User: What is the target, and where does the binder sit on it?

Expert: The target is RsbS, a bacterial negative regulator of sigma-B. The site combines a short, largely hydrophobic helix with neighbouring loops and the C-terminal tail. The structures here are modeled, so every effect on binding is a prediction, not a measurement.

User: The target sequence is: MEGVLHAGGTPIVTITGCVIVAIRDDLDDQSVMHLQDELVEEVARRGARGVIIDISALEIVDTFAGRMIGSMAQMARMMNARTILVGMRPAVAMTLVELGMTLVGVETALNADKAMNLIVNDLPPVALAQ

The starting design, an 80-residue minibinder, is: SLEERLFRQAKKDFENTFAQLLKQVAKLVGLTKEEAKSLEFRQEVAKELIKHIKARGGPELDPYVAAGKEVLREIEAEMQ

The two are predicted to dock like this:
């Protein structure tokens, strides 16, 4: 593990040129803003090749969480970092489908290990998004 | 009978919905085609779909719950 940083109580870990953010259930508006700022700074500081957003801790998702996930992925892509969402539970995915939140343009993978492999080895997406 | 026709239609509707849901959920979860075919994944999605139908309630949905339980039994039989 190359480095661990906590931003507003949310761990940001950088491993092998990939910045990994673990999303917690208890994020509020201000914590999300601080997390986004720290993510941007870490991607720039490291020259990160990719960003992995881990939502395995989310058991229940609502429209706020769905928008937050999409916003973080969009922001990371604007920094030219390949961004992959991981750890989504099937029940959470079903809720997103029910809410009409398809997360357009967001690449996904089963877990952080698979996402890191895709980024480090410049492999094509696992699931055909869109 | 009318009841038999309603069940067959409900099962066809459930299976169509289930197939589309499997595709959408697999994409969001980030599964490969092989992983999306696994009986464990299909079982989990079927269970969640049945919960969703039950939560909406109403006697008009009883055939859909029954159809869902049939599909779930078929999946679980294959897992053994």
């Amino acid at each position: 593990m190359e480095g661990v940083l906590h931003a507003g109580g949310t761990p940001i870990v950088t491993i092998t040129g990939c910045v990994i953010v673990a999303i917690r259930d208890d994020l509020d508006d201000q914590s999300v803003m601080h997390l986004q700022d720290e993510l941007v700074e870490e991607v720039a500081r490291r020259g990160a090749r990719g960003v992995i957003i881990d939502i395995s801790a989310l058991e229940i998702v609502d429209t706020f969480a769905g928008r937050m996930i999409g916003s973080m992925a969009q922001m990371a892509r604007m920094m030219n970092a390949r961004t992959i969402l991981v750890g989504m539970r099937p029940a959470v995915a079903m809720t997103l489908v029910e809410l009409g939140m398809t997360l357009v343009g967001v690449e996904t993978a089963l877990n952080a290990d698979k996402a890191m492999n895709l980024i480090v080895n410049d492999l094509p997406p696992v699931a055909l998004a869109q | 009978s009318l009841e038999e026709r309603l069940f067959r239609q409900a099962k066809k509707d459930f299976e169509n919905t289930f197939a589309q849901l499997l595709k959408q959920v697999a994409k969001l979860v980030g599964l490969t085609k092989e992983e999306a075919k696994s009986l464990e994944f299909r079982q989990e999605v079927a269970k969640e779909l049945i919960k969703h139908i039950k939560a909406r309630g109403g006697p008009e949905l009883d055939p859909y719950v029954a159809a869902g339980k049939e599909v779930l039994r078929e999946i679980e039989a294959e897992m053994q």

How do they meet?

Expert: Binder helices 1 and 3 lie against the target helix from P90 to E98, while the loop after helix 1 runs past target T108 and L110. Throughout, residues numbered above 80 are the target's, and the rest are the binder's.

User: What does K11R do in the first round?

Expert: K11, in helix 1, has no lasting contact with the target. The change is predicted to be neutral and is not kept. Arginine makes no steady contact either, and it preserves the charge.

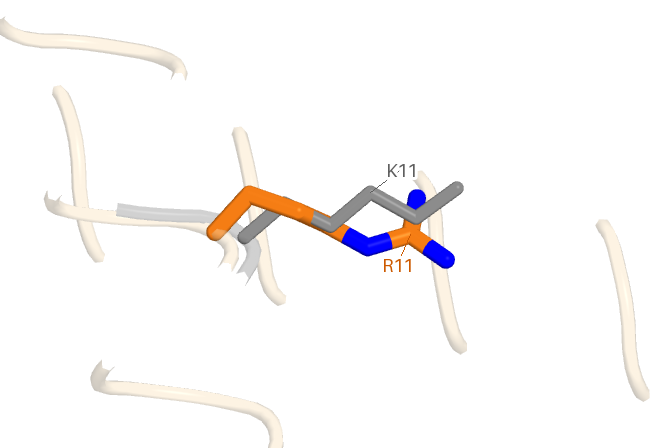
K11R, with no target residue near enough to draw; close-ups show the old side chain in gray, the new in orange and target residues in blue. The close-ups each come from a single predicted structure, whose polar contacts are dashed; the text goes by what most predictions agree on, which may be fewer bonds.

User: What about V45I?

Expert: V45, in helix 3, only grazes target M94. Isoleucine comes out level in the prediction, so valine stays. The longer side chain rests against M94, but binder V29 loses P90 and E48 loses A91, which may cancel the gain.

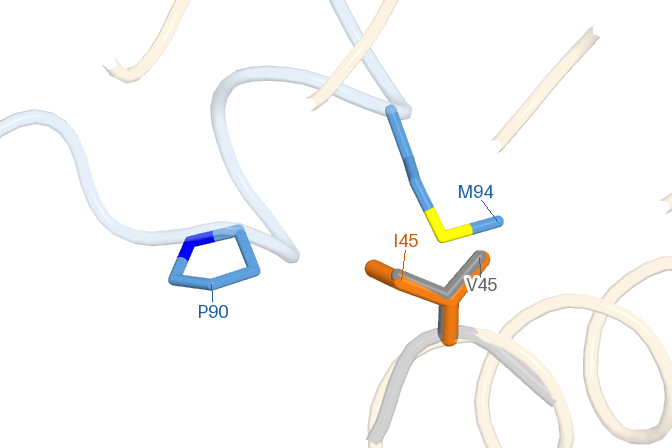
V45I with target P90 and M94.

User: And L49R?

Expert: L49, also in helix 3, lies against target M94. The change is predicted to improve binding and enters the working design. Arginine still meets M94, while binder V25 loses A93. No new salt bridge appears, and the contacts leave the gain unexplained.

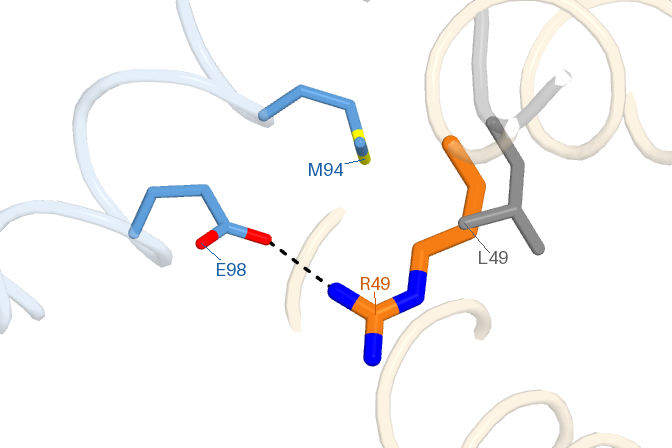
L49R with target M94 and E98.

User: How does L21T fare?

Expert: In the working design, L21 of helix 1 leans on target M94. Threonine is predicted to be neutral, and leucine remains. The smaller residue still reaches M94, which probably suffices, although binder V25 slips off P90.

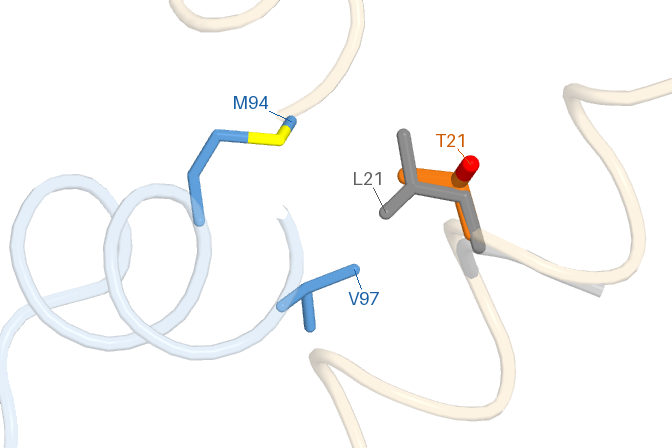
L21T with target M94 and V97.

User: What happens with V25A?

Expert: V25, a turn further along, touches target P90 and M94. The prediction puts alanine neither ahead nor behind, so it is dropped. It merely brushes A93, M94 and V97, and binder V29 loses P90. However, binder F41 now meets P90 and V45 meets M94, suggesting that neighbours compensate.

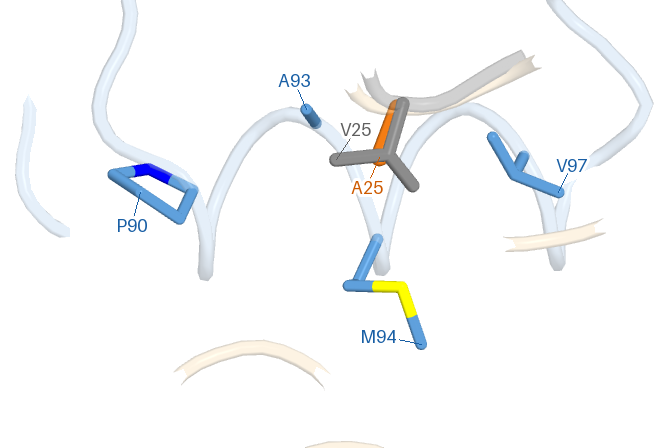
V25A with target P90, A93, M94 and V97.

User: What about reversing a charge with R49D?

Expert: R49 rests on target M94. The reversal is predicted to be neutral, and arginine stays. Aspartate hardly reaches M94, while binder V25 regains A93. The earlier gain therefore seems to need neither positive charge nor close packing here; perhaps the position simply suits a polar residue better than leucine.

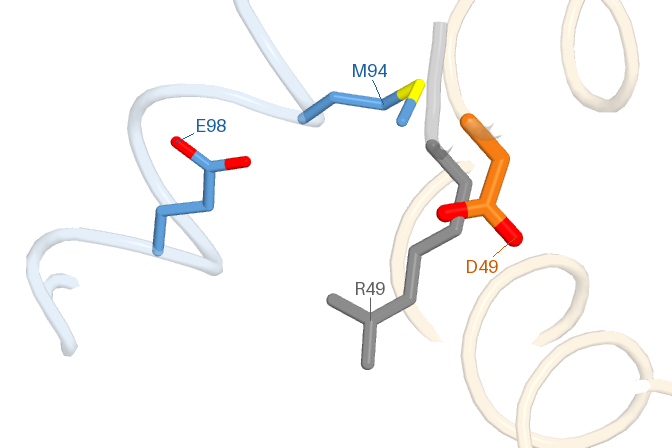
R49D with target M94 and E98.

User: And R56K?

Expert: R56, in helix 3, has no stable target contact. Lysine comes out even in the prediction and is not adopted. Binder V25 picks up A93, but the lysine itself stays free of the target, so the two basic residues appear interchangeable.

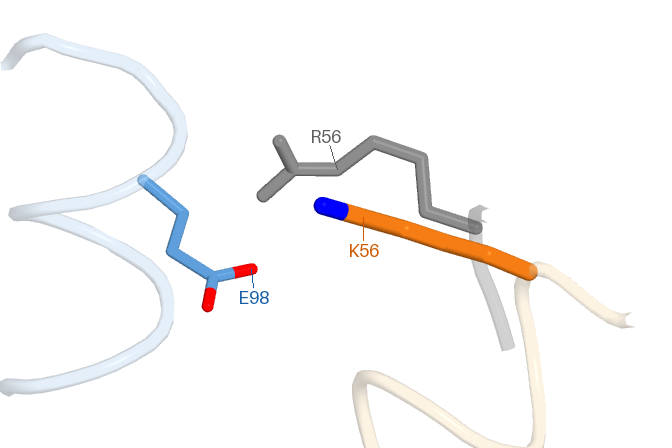
R56K with target E98.

User: What does E48L do?

Expert: E48, in helix 3, sits against target A91 and M94. Leucine is predicted to be beneficial and joins R49 in the working design. It keeps those contacts and adds P90. These target side chains are nonpolar, so leucine probably covers them without the cost of stripping water from a carboxylate.

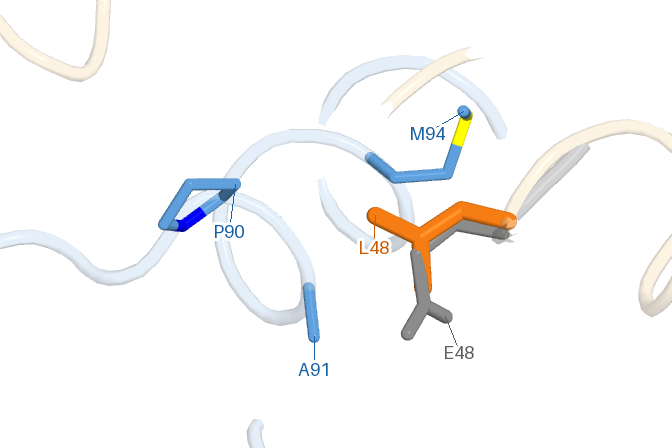
E48L with target P90, A91 and M94.

User: How does V45I fare with those changes in place?

Expert: V45 still just skims target M94. Again the change is predicted to be neutral and is left out. Isoleucine only brushes P90 and M94, apparently covering too little extra surface to matter.

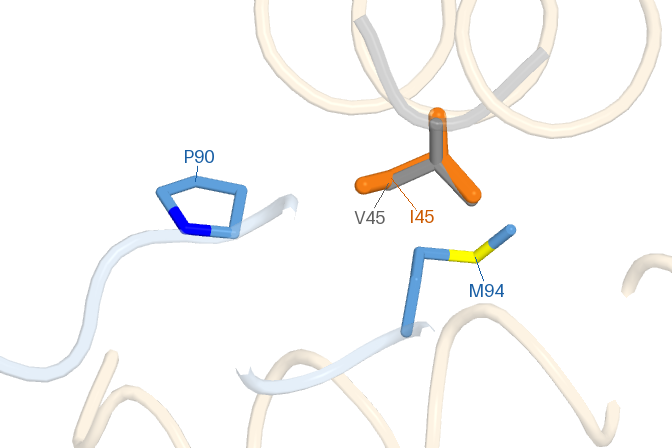
V45I with target P90 and M94.

User: What about L21F?

Expert: L21 is in contact with target M94. Phenylalanine is predicted to impair binding, so leucine is retained. The ring reaches M94, V97 and E98, but binder H52 loses M94. Since the smaller threonine is tolerated, crowding is a plausible cause: touching more of the target need not mean fitting it better.

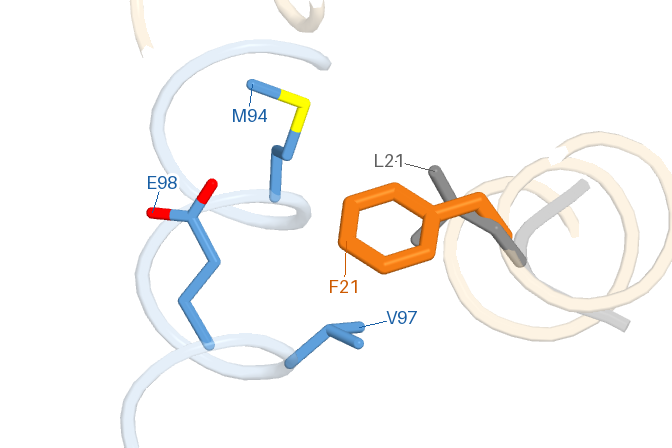
L21F with target M94, V97 and E98.

User: And A19P?

Expert: A19, in helix 1, makes no steady contact with the target. Proline comes out ahead in the prediction and is carried forward with L48 and R49. It makes no steady contact either, so any effect is presumably indirect. Proline often bends a helix and might adjust how this one is presented.

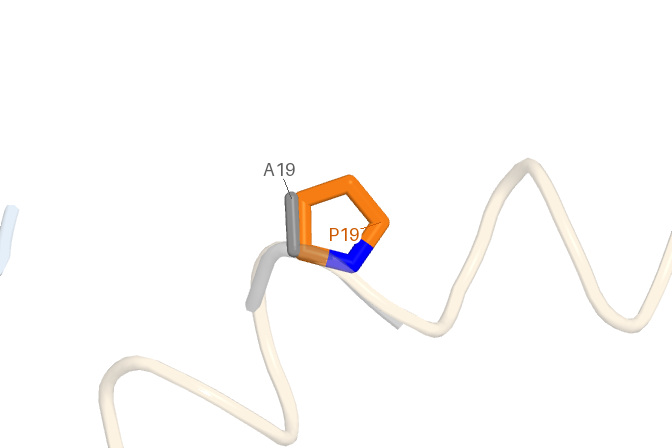
A19P, with no target residue near enough to draw.

User: What happens with G30Q?

Expert: G30, in the loop after helix 1, forms a backbone-to-backbone hydrogen bond with target L110. Glutamine is predicted to be strongly deleterious and is discarded. It lies against T108, A109 and L128 and hydrogen-bonds to the backbone of A127, but the L110 bond is gone. Binder L28 gains a backbone hydrogen bond to T108 while losing L103. A side chain here likely pushes the loop out of its close fit.

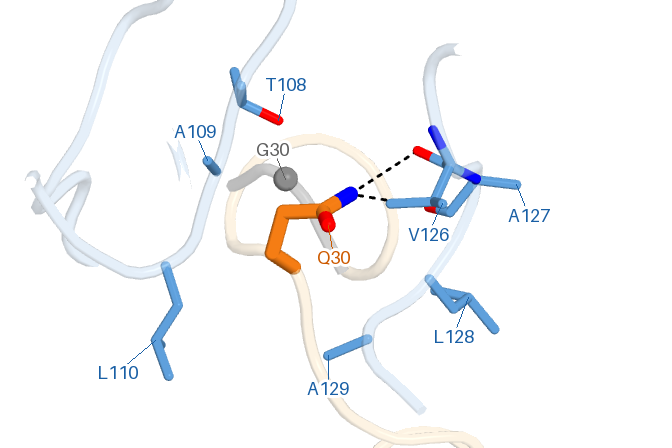
G30Q with target T108, A109, L110 and V126 through A129.

User: How about T32D?

Expert: T32, in the same loop, rests on V126 in the target's tail. Aspartate is predicted to be neutral, and threonine stays. It gives up V126 and only grazes L128, which suggests that this tail contact contributes little.

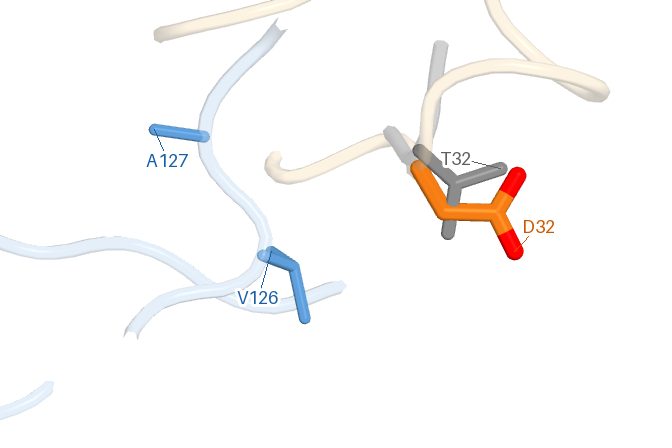
T32D with target V126 and A127.

User: What does G30A do?

Expert: G30 supplies the backbone bond to target L110. Alanine comes out behind in the prediction, though by less than glutamine, and glycine is kept. The methyl group meets T108 and A109, yet the L110 bond disappears again, as does binder L28's contact with L103. The loop seems to need glycine's small size or its wider range of backbone angles.

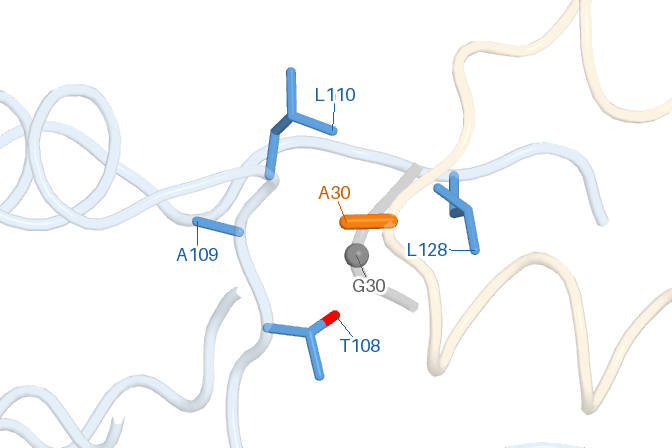
G30A with target T108, A109, L110 and L128.

User: And V29Y?

Expert: V29, at the end of helix 1, sits against target P90. Tyrosine is predicted to impair binding severely and is rejected. The model finds no reliable placement for this binder, so its contacts are uncertain. The ring may simply be too large for the space.

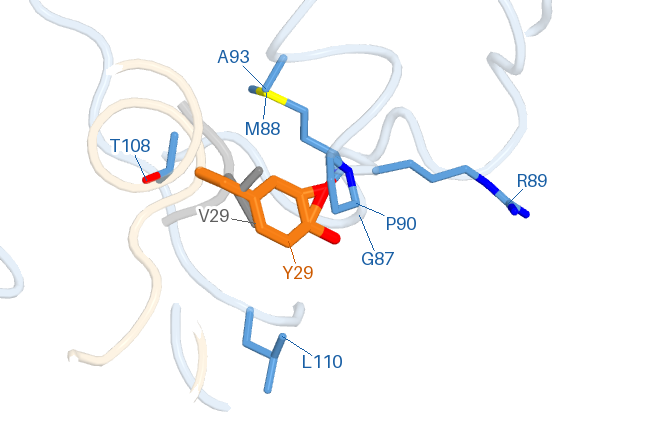
V29Y with target G87 through P90, A93, T108 and L110.

User: What about L31D?

Expert: L31, in the loop, lightly touches target L110 and V126. The change is predicted to be deleterious, so leucine remains. Aspartate brushes the same residues and L128, but binder G30 loses its bond to L110. A charge in these hydrophobic surroundings probably unsettles the loop.

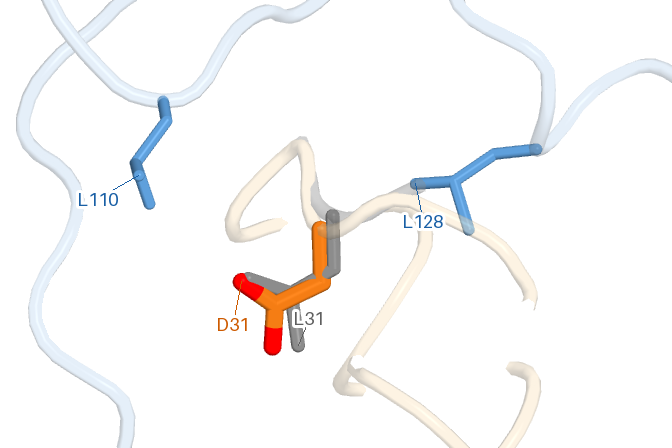
L31D with target L110 and L128.

User: How does K33R fare?

Expert: K33, in helix 2, lies along target L128. Arginine comes out level in the prediction and is not kept. It trades that packing for a hydrogen bond to the backbone of A129, apparently an even exchange.

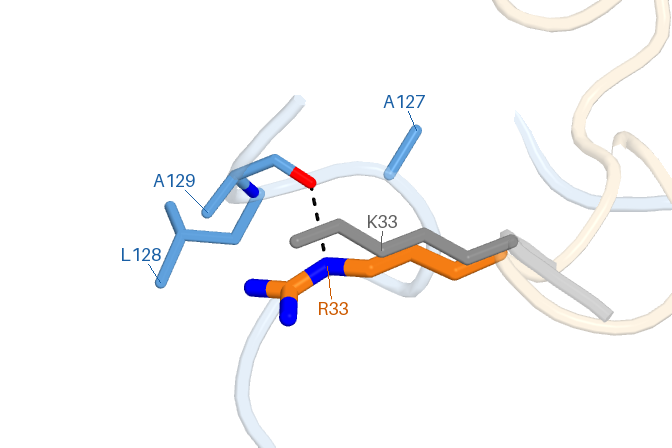
K33R with target A127, L128 and A129.

User: Which design is best overall?

Expert: The one carrying A19P, E48L and L49R. It comes out far ahead of the start in the prediction, with a confidently modeled interface.

Its sequence is: SLEERLFRQAKKDFENTFPQLLKQVAKLVGLTKEEAKSLEFRQEVAKLRIKHIKARGGPELDPYVAAGKEVLREIEAEMQ

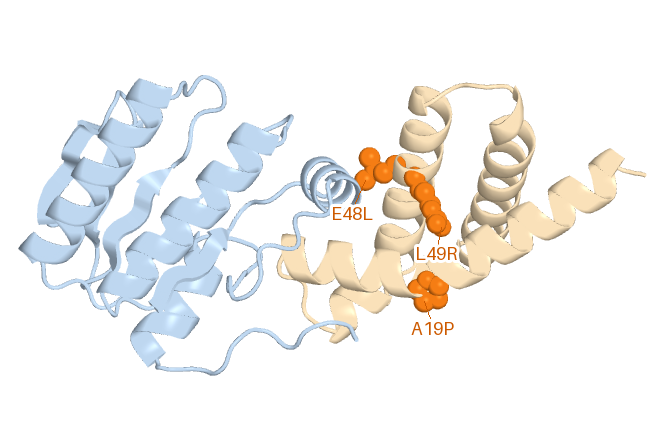
The final complex, with the target in pale blue, the binder in pale orange and the side chains that differ from the start as orange spheres.

User: So what does this target want from a binder?

Expert: The predictions favor nonpolar side chains of moderate size over the target helix. Binder L48 covers P90, A91 and M94, V29 meets P90, and L21 and V25 gather around M94. Threonine at 21 or alanine at 25 is tolerated, whereas aromatic rings at 21 or 29 are best avoided. Binder L28 lies against M88, A93, T102 and L103, and H52 against M94, T95 and E98, though neither position is varied here.

In the loop, the predictions favor glycine at 30 and leucine over aspartate at 31, preserving the backbone bond to target L110. Each change that breaks this bond is predicted to impair binding, even when it adds other contacts.

Position 49 appears to suit a polar residue of either charge, and proline at 19 is favored for reasons the contacts do not reveal. The substitutions tried at 11, 32, 33, 45 and 56 make little predicted difference. The priorities are to cover the patch around P90 and M94 without crowding it and to keep the loop's backbone paired with L110.